# Reading a minibinder's interface with MraZ

The target is MraZ, a transcriptional regulator from Desulfovibrio. Its site is a largely helical, nonpolar surface bordered by charged residues and neighboring strands. A 63-residue minibinder lies across it with two helices.

Target sequence: MAGKRGKNGRDSASLQAGGKKWQIVTKDGSSCPSRRKQVAVRKLFTKSSQRSLDDKGRLMLPAAFREALTAESGGTFWLTCLYGRLVAYLPDEWDALVEELYRIPAPSPALVRFCAKVVGLAEELSCNRQGRVRIPQPLLKEAGIAVTAGAGAQVMVIGMYSRFEIWDLERFNAIDTGDVSAELAAKGLSIGL

Starting binder: HLSREERFERRVEQHLHFINMAARLLAEAARKGGEGAPEAIAQYSDALEILIKGLERTIKKHQ

Folding the sequences together gives this model.
């Protein structure tokens, strides 16, 4: 254990291996859960497009998405799987999601397993200057994206303003649009998120 | 804002947080017992396996 024990000027000098304590301090110095009035949703990722994955799991992101990633995070993002599709978060959005998961009181066994999948399967990825990213096989498997040797797979890349999603194309097209539930889920408006 | 090393430490702490929670809930289910305990224990065990594998990948990728 190297370096200073107890980081930042408001922390006690307590330090534990593998169990550091973290304190989130707001701009006004409070650590309470405050809600900002009129929080604007960042409109970074819009529109949808069908894209191909190659048989190595490489995907070319839409140029606008690449540009947004570059501007906001230098091209890095977190990818995980929710409800059978991949969801990409900017680093600050990812940190906020994990904090929300930390705060769930008395979670059921199913909710614990859900959190374990979201966190445990997540990968920090980067796209290159052309917008190419390689999606790890465990995430492709969890999202039901079957990569065919020599042919890859077809996906739908969906802008959701502050984040974007990647769906297996056939599963996306199979969504029943006879009620609004599929549209709400495709837009990430499920109660679970 | 965060360095590569600081981001790695945060990811490790995130995994350890959920590992510790799942382990504590598993132990509680085992102590209480009851009608739902075997299913709860199975789900907590699944969660632990997923999290430990994710932590191993995180450490390997950082090296």
């Amino acid at each position: 254990m190297a370096g200073k024990r107890g980081k930042n000027g408001r922390d006690s000098a307590s330090l534990q291996a593998g169990g550091k304590k973290w304190q989130i301090v707001t701009k006004d110095g409070s650590s309470c859960p405050s809600r900002r009035k009129q929080v604007a949703v960042r409109k970074l990722f819009t529109k949808s497009s069908q894209r191909s994955l190659d048989d190595k799991g490489r995907l070319m992101l839409p140029a606008a998405f690449r540009e947004a990633l570059t501007a906001e995070s230098g091209g890095t993002f977190w990818l995980t799987c929710l409800y059978g599709r991949l969801v990409a978060y900017l680093p600050d959005e990812w940190d906020a999601l994990v904090e929300e998961l930390y705060r769930i009181p008395a979670p059921s066994p199913a909710l614990v397993r859900f959190c374990a999948k979201v966190v445990g399967l997540a990968e920090e990825l980067s796209c290159n200057r052309q917008g190419r990213v390689r999606i790890p096989q465990p995430l492709l498997k969890e999202a039901g994206i079957a990569v065919t040797a020599g042919a890859g797979a077809q996906v739908m890349v969906i802008g959701m303003y502050s984040r974007f999603e990647i769906w297996d194309l056939e599963r996306f097209n199979a969504i029943d649009t006879g009620d609004v539930s599929a549209e709400l889920a495709a837009k990430g408006l499920s109660i679970g998120l | 804002h965060l360095s590569r090393e600081e981001r790695f430490e945060r990811r490790v702490e995130q995994h350890l947080h959920f590992i510790n929670m799942a382990a504590r809930l598993l132990a509680e289910a085992a102590r209480k017992g009851g009608e739902g305990a075997p299913e709860a224990i199975a789900q907590y065990s699944d969660a632990l396996e997923i999290l430990i594998k994710g932590l191993e990948r995180t450490i390997k990728k950082h090296q």

All structures and binding changes here are computed predictions rather than measurements. Each variant mutates the best binder so far, called the reference, and its mutations carry forward only if it ranks higher.

## The first helix and the nonpolar surface

Which binds MraZ more tightly, p.Glu6Ala or the starting design? Neither; they are predicted to be equivalent. Position 6, in the binder's first helix, makes no steady target contact with either side chain. Binder Leu25 loses its contact with target Pro107 at no apparent cost.

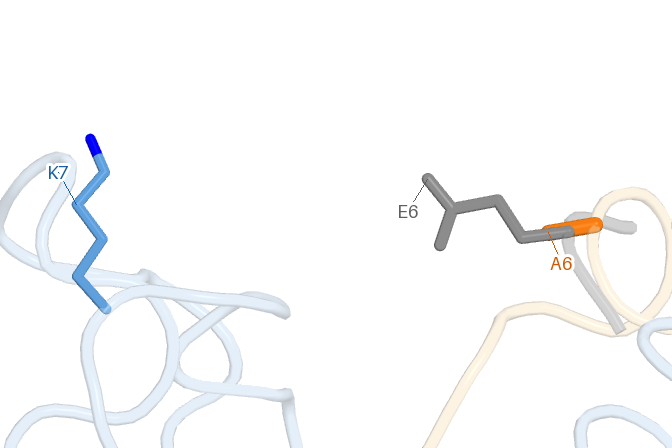
The p.Glu6Ala mutation and target Lys7, with the old side chain gray, the new one orange and the target blue. Dashes in these pictures mark polar contacts in a single prediction; the description keeps to bonds found in a majority of the models.

What happens if we introduce p.His17Ile/p.Leu51Trp? Predicted binding decreases. In the reference, binder His17 rests against target Tyr102, while Leu51, on the second helix, meets target Ala116 and Val119. Tryptophan may be too bulky there, but the variant cannot be placed reliably, and either mutation could be responsible.

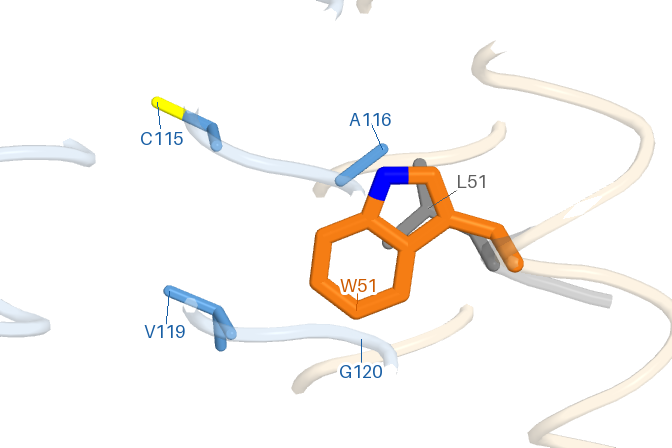
The p.Leu51Trp mutation with target Cys115, Ala116, Val119 and Gly120.

Is there any binding benefit from p.Leu25Glu/p.Ala40Ser? None; it is a predicted liability, and its position on the target is uncertain. Binder Leu25 and Ala40 originally cover target Pro107 and Pro109, respectively. Polar replacements may suit those nonpolar rings poorly.

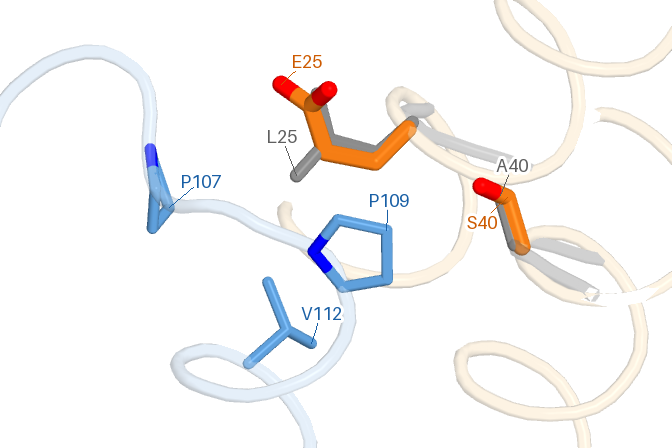
The p.Leu25Glu/p.Ala40Ser variant overlaid on the reference pose, with target Pro107, Pro109 and Val112.

Compare p.Leu25Phe/p.Ala47Ser with the reference: which binds more tightly? The predictions put them about level. Binder Phe25 meets target Pro109 and Val112 instead of Pro107, while Ser47 gives up alanine's packing against Val112 and only grazes Arg113 and Ala116. Elsewhere, polar contacts form with target Glu99 and Tyr102 as salt bridges to Asp95 and Glu124 disappear, so gains and losses may cancel.

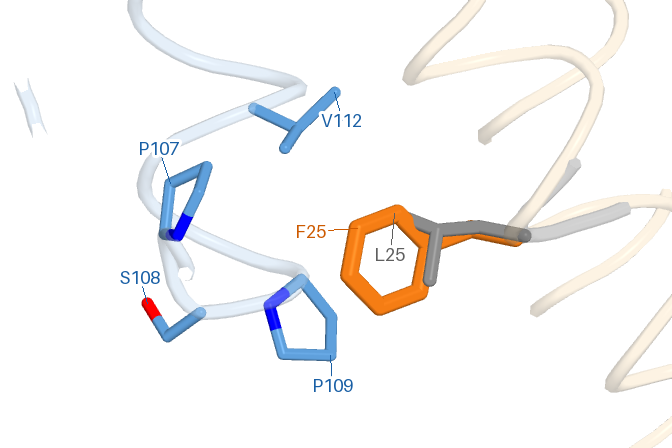
The p.Leu25Phe mutation with target Pro107, Pro109 and Val112, the old binder overlaid on the new pose.

## The charged border and the core within it

Suppose we introduce p.Arg7His/p.Arg57Met: how does binding respond? It is predicted to fall. Binder Arg7 pairs with target Glu124, and Arg57 pairs with Glu123 while hydrogen bonding to the Gly120 backbone. No dependable complex emerges for the variant, plausibly because this acidic strand loses two positive partners.

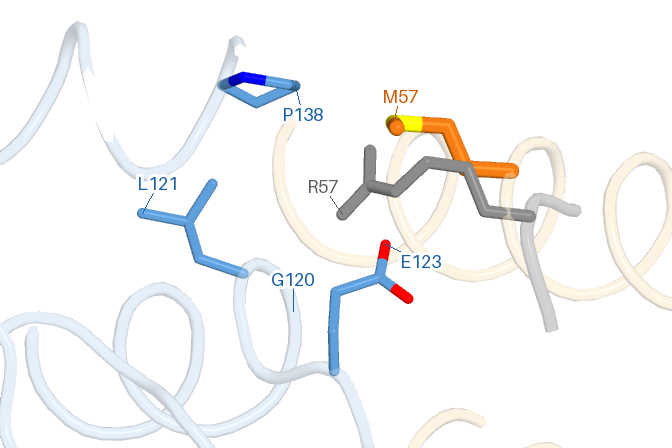
The p.Arg57Met mutation with target Gly120, Leu121, Glu123 and Pro138.

Does binding gain anything from p.Glu6Phe/p.Glu13Pro? No, it is expected to suffer, and the binder's placement becomes unclear. Binder Glu6 has no steady partner and Glu13 only brushes target Tyr102, so lost contacts explain little. Proline, which lacks a backbone amide hydrogen, may disrupt the first helix.

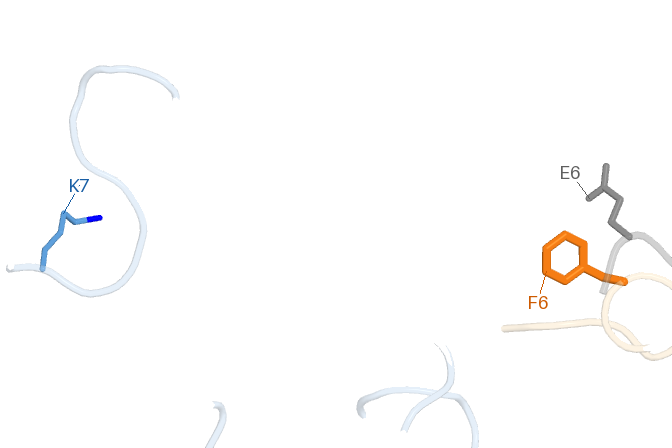
The p.Glu6Phe mutation with target Lys7.

Which holds the target more tightly, p.Leu51Phe or the reference? Neither has a predicted edge. Binder Phe51 keeps leucine's contacts with target Ala116 and Val119 and adds Cys115, while binder Ile50 reaches target Leu121. A larger nonpolar side chain seems to fit, though extra contacts need not bring an advantage.

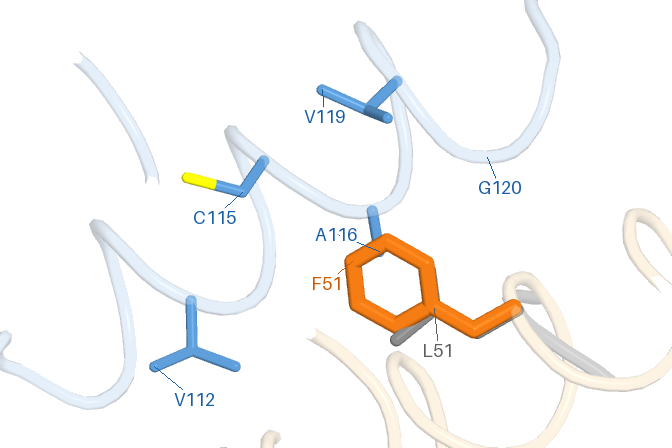
The p.Leu51Phe mutation with target Cys115, Ala116 and Val119.

What does p.Arg7Glu/p.Phe18Gln do to binding? Modelled binding drops, with no trustworthy arrangement of the complex. Binder Phe18 normally nestles among target Leu101, Tyr102, Cys115 and Val119, an unpromising pocket for a polar amide. Glutamate at binder position 7 could also repel target Glu124, arginine's former partner.

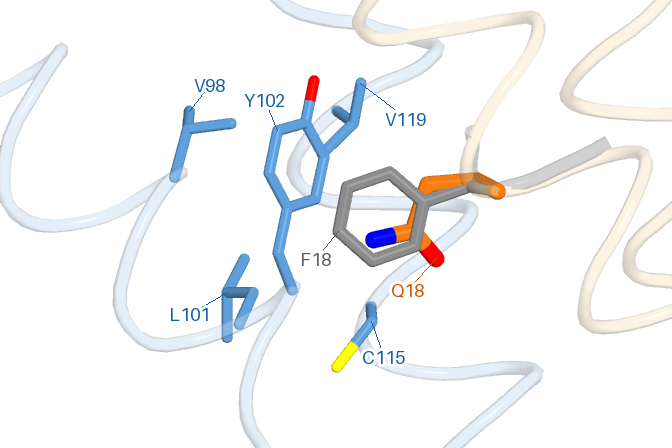
The p.Phe18Gln mutation with target Leu101, Tyr102, Cys115 and Val119.

Is there a benefit from p.Arg11Ser/p.Phe18Trp? Yes, a predicted one, and this variant becomes the reference. Binder Ser11 gives up arginine's packing against target Trp78 and its salt bridge to Glu124. Binder Trp18 keeps target Leu101, Cys115 and Val119 but loses Tyr102, and packing around Pro107 and Pro109 thins. These losses do not explain the gain.

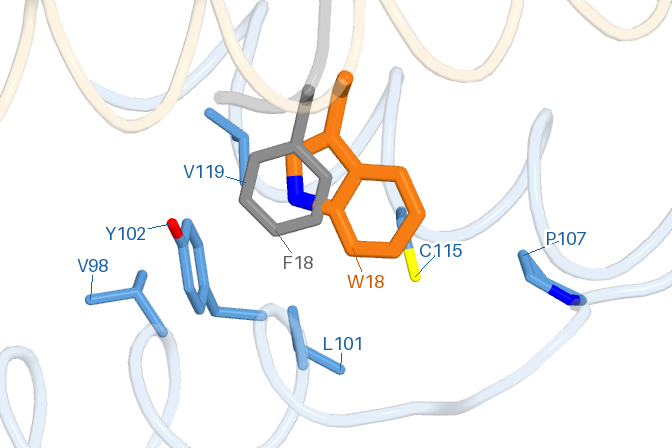
The p.Phe18Trp mutation with target Leu101, Tyr102, Cys115 and Val119.

Set p.Lys61Phe against the reference: which binds better? The reference does, by prediction. Near the end of the second helix, binder Lys61 forms a salt bridge with target Glu123 and a hydrogen bond to the Glu124 backbone. Phenylalanine can do neither and merely skims Glu123, which probably outweighs the packing regained at target Pro109.

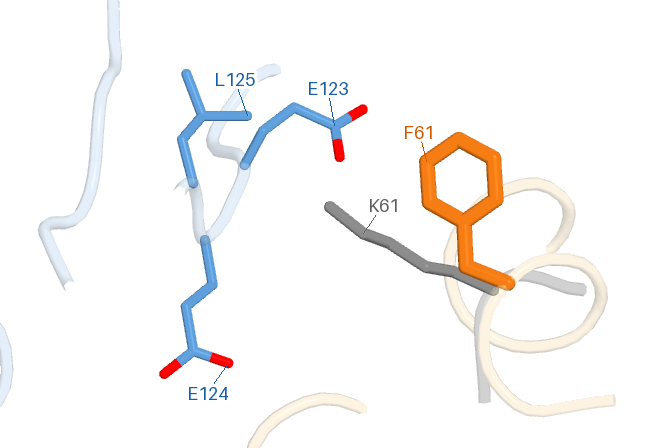
The p.Lys61Phe mutation with target Glu123, Glu124 and Leu125.

## Around target Tyr102 and Asp95

If we make p.His17Phe, what happens to binding? Predicted binding increases, and the mutation is kept. Both rings lie against target Tyr102, but the less polar phenylalanine may be the better companion. Shifts elsewhere could contribute: binder Gln14 gains a hydrogen bond to target Trp94, and binder Ala40 and Gln43 return to Pro109.

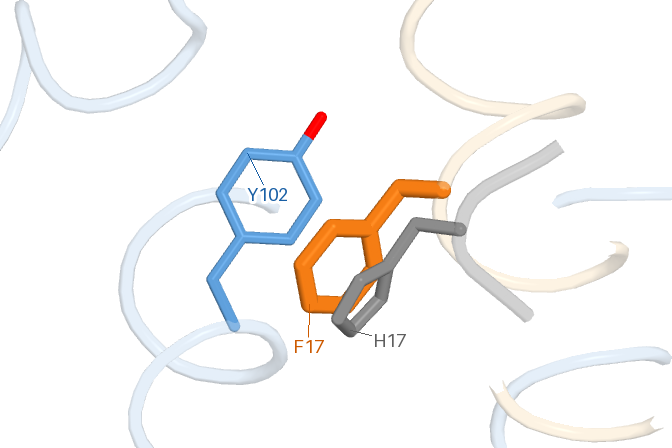
The p.His17Phe mutation with target Tyr102.

Does p.Glu13Arg/p.Trp18Phe offer any advantage? Neither benefit nor harm is predicted, so the reference stays. Binder Arg13, like the glutamate it replaces, hardly reaches target Tyr102. Binder Phe18 recovers packing against that tyrosine while retaining target Leu101, Cys115 and Val119.

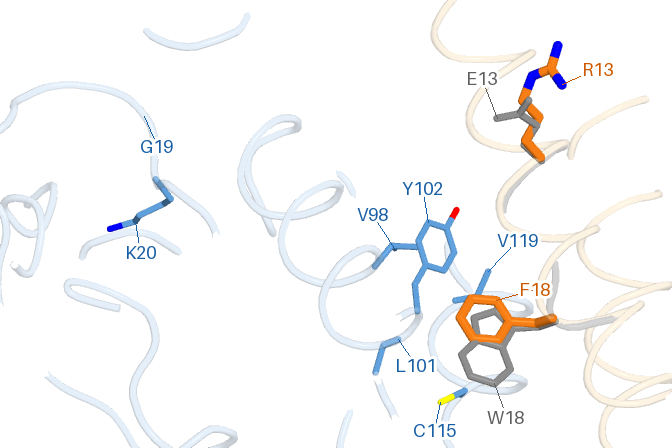
The p.Glu13Arg/p.Trp18Phe mutations with target Leu101, Tyr102, Cys115 and Val119.

Which is the tighter binder, p.Glu9Ser/p.Leu51Asp or the reference? The reference, by a wide predicted margin; the variant finds no convincing placement. Binder Glu9 has no steady target contact, whereas Leu51 covers target Ala116 and Val119. Burying a charge against that nonpolar patch is the likelier problem, although it is not tested alone.

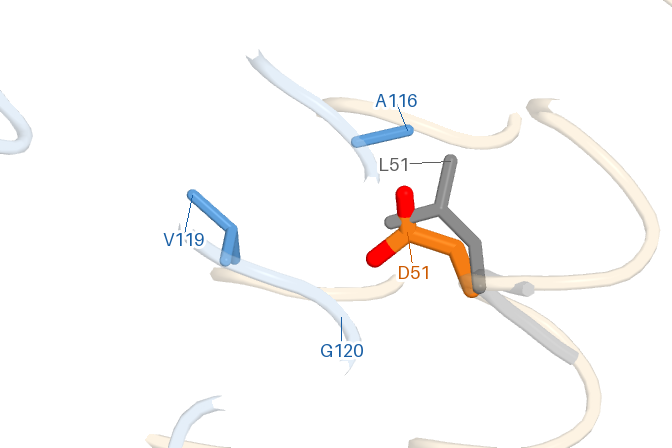
The p.Leu51Asp mutation with target Ala116, Val119 and Gly120.

How does binding change with p.Leu2Phe/p.Arg10His? It is predicted to fall sharply. Binder Arg10 packs against target Asp95 and forms a salt bridge with it, while the shorter, mostly neutral histidine holds no steady contact. Phe2, in the binder's opening loop, adds only a glancing touch on Asp95. The lost charge pair is a plausible cause.

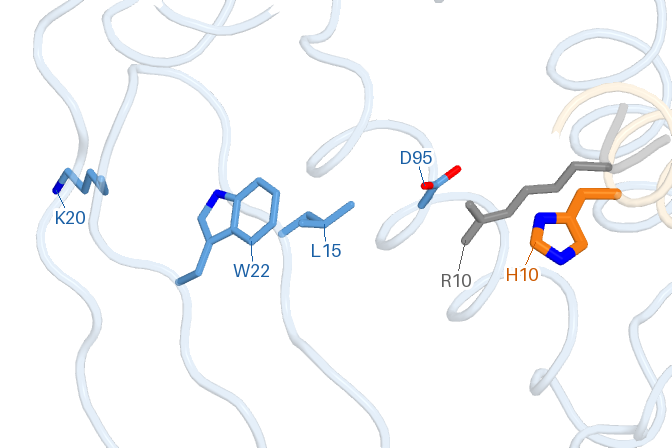
The p.Arg10His mutation with target Leu15, Lys20, Trp22 and Asp95.

Is there any benefit from p.Trp18Phe alone? Yes, predicted binding improves, making this the reference. Binder Phe18 regains target Tyr102, binder Met21 settles against Pro107 and Val112, and binder Gln14 hydrogen bonds to Asp95. This suggests that Arg13 masked the gain earlier. It also hints that Ser11 drove the improvement from p.Arg11Ser/p.Phe18Trp, although neighboring position 17 has since changed.

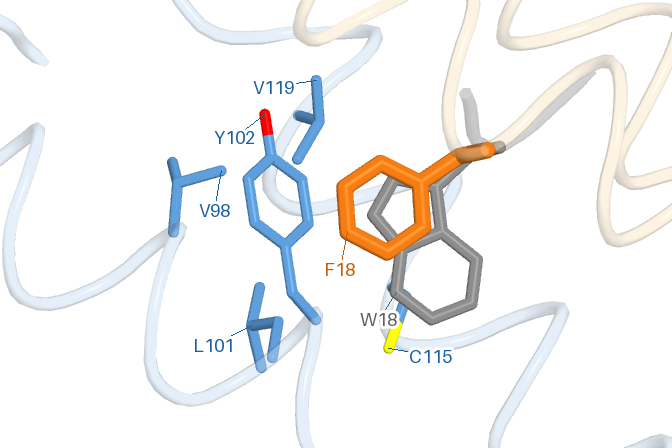
The p.Trp18Phe mutation with target Leu101, Tyr102, Cys115 and Val119.

## The proline edge

Compare p.Met21Leu/p.Leu26Lys with the reference: which binds more tightly? The variant is predicted to, and both mutations carry forward. Binder Leu21 touches target Pro107 and Val112 more lightly than methionine does, and position 26 has no steady target contact before or after. The contacts leave this gain unexplained.

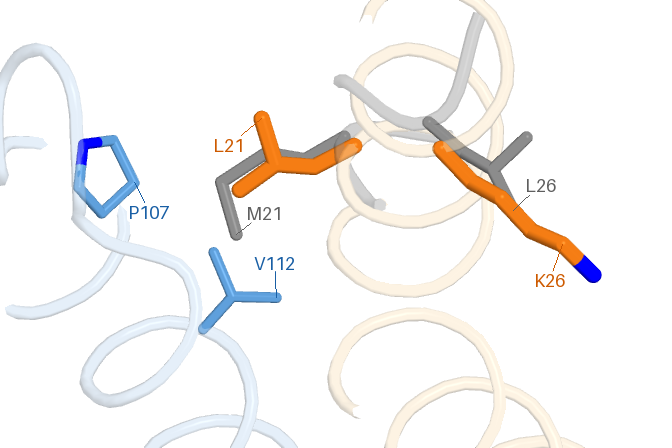
The p.Met21Leu/p.Leu26Lys mutations with target Pro107 and Val112.

What follows if we introduce p.His15Leu/p.Gln43Asp? Computed binding stays put. Binder position 15 still meets target Val119, and position 43 still meets Pro109, so both seem tolerant of these replacements. Binder Asp46 and Leu51 lose packing against target Arg113 and Val119, respectively, without a net penalty.

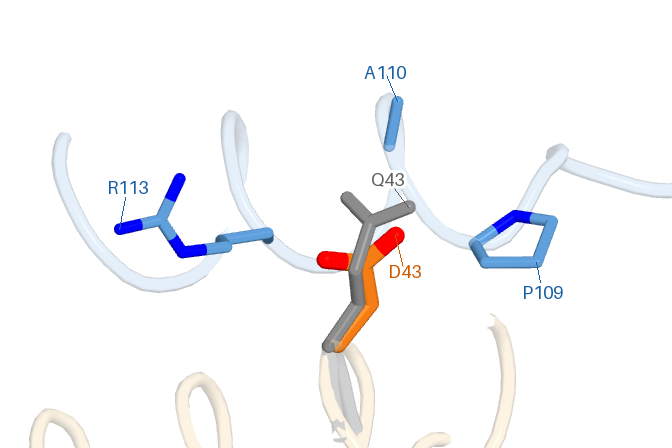
The p.Gln43Asp mutation with target Pro109, Ala110 and Arg113.

Does p.His15Trp/p.Tyr44Met help binding? No, it is a large predicted liability, with no reliable bound structure. Tryptophan may crowd target Val119 where binder His15 fits, or methionine may poorly replace the broad ring of binder Tyr44 against target Pro109 and Val112. The pairing leaves both possibilities open.

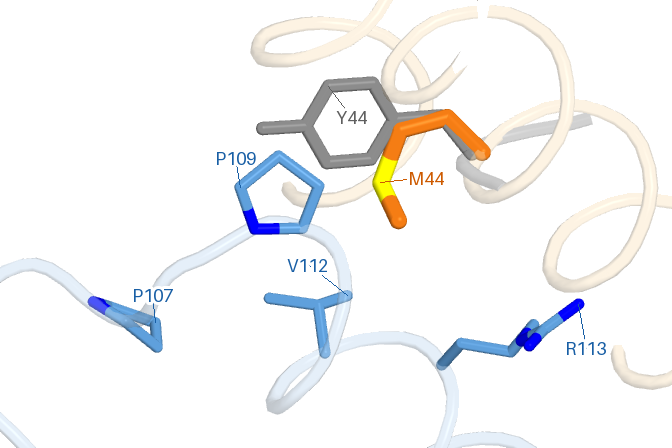
The p.Tyr44Met mutation with target Pro107, Pro109, Val112 and Arg113.

## The whole interface

The best design carries p.Arg11Ser/p.His17Phe/p.Met21Leu/p.Leu26Lys. It is predicted to bind far better than the starting design, and its interface is modelled with confidence.

Its sequence: HLSREERFERSVEQHLFFINLAARLKAEAARKGGEGAPEAIAQYSDALEILIKGLERTIKKHQ

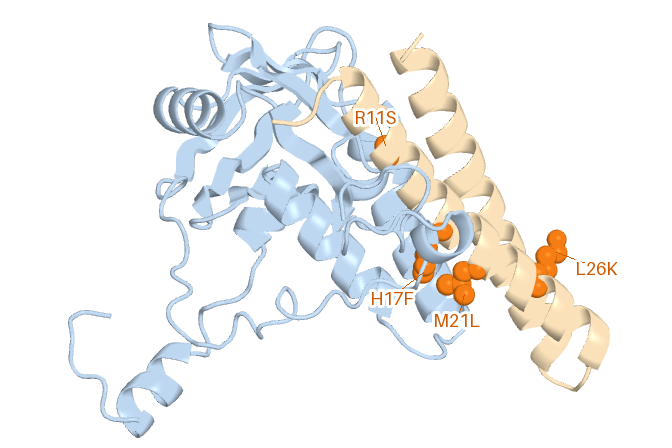
The final complex, with the target pale blue, the binder pale orange and side chains that differ from the start as orange spheres.

The predictions favor a nonpolar core: binder Phe17 against target Tyr102, and binder Phe18 among Leu101, Tyr102, Cys115 and Val119. Binder position 51 accepts leucine or phenylalanine against target Ala116 and Val119, while binder Tyr44 covers Pro109 and Val112.

Around that core, they favor positive side chains facing the target's acids: binder Arg10 at Asp95, Arg7 at Glu124, Arg57 at Glu123, and Lys61 by the Glu124 backbone. Of these, only Lys61 is tested alone. Not every salt bridge is needed, since the best design has serine at position 11, and its Leu21 and Lys26 are favored together despite little target contact.

The predictions argue against polar or charged residues at binder positions 18 and 51, tryptophan at 15 or 51, proline within the first helix, and removal of Arg10 or Tyr44, although each of these warnings rests on paired mutations.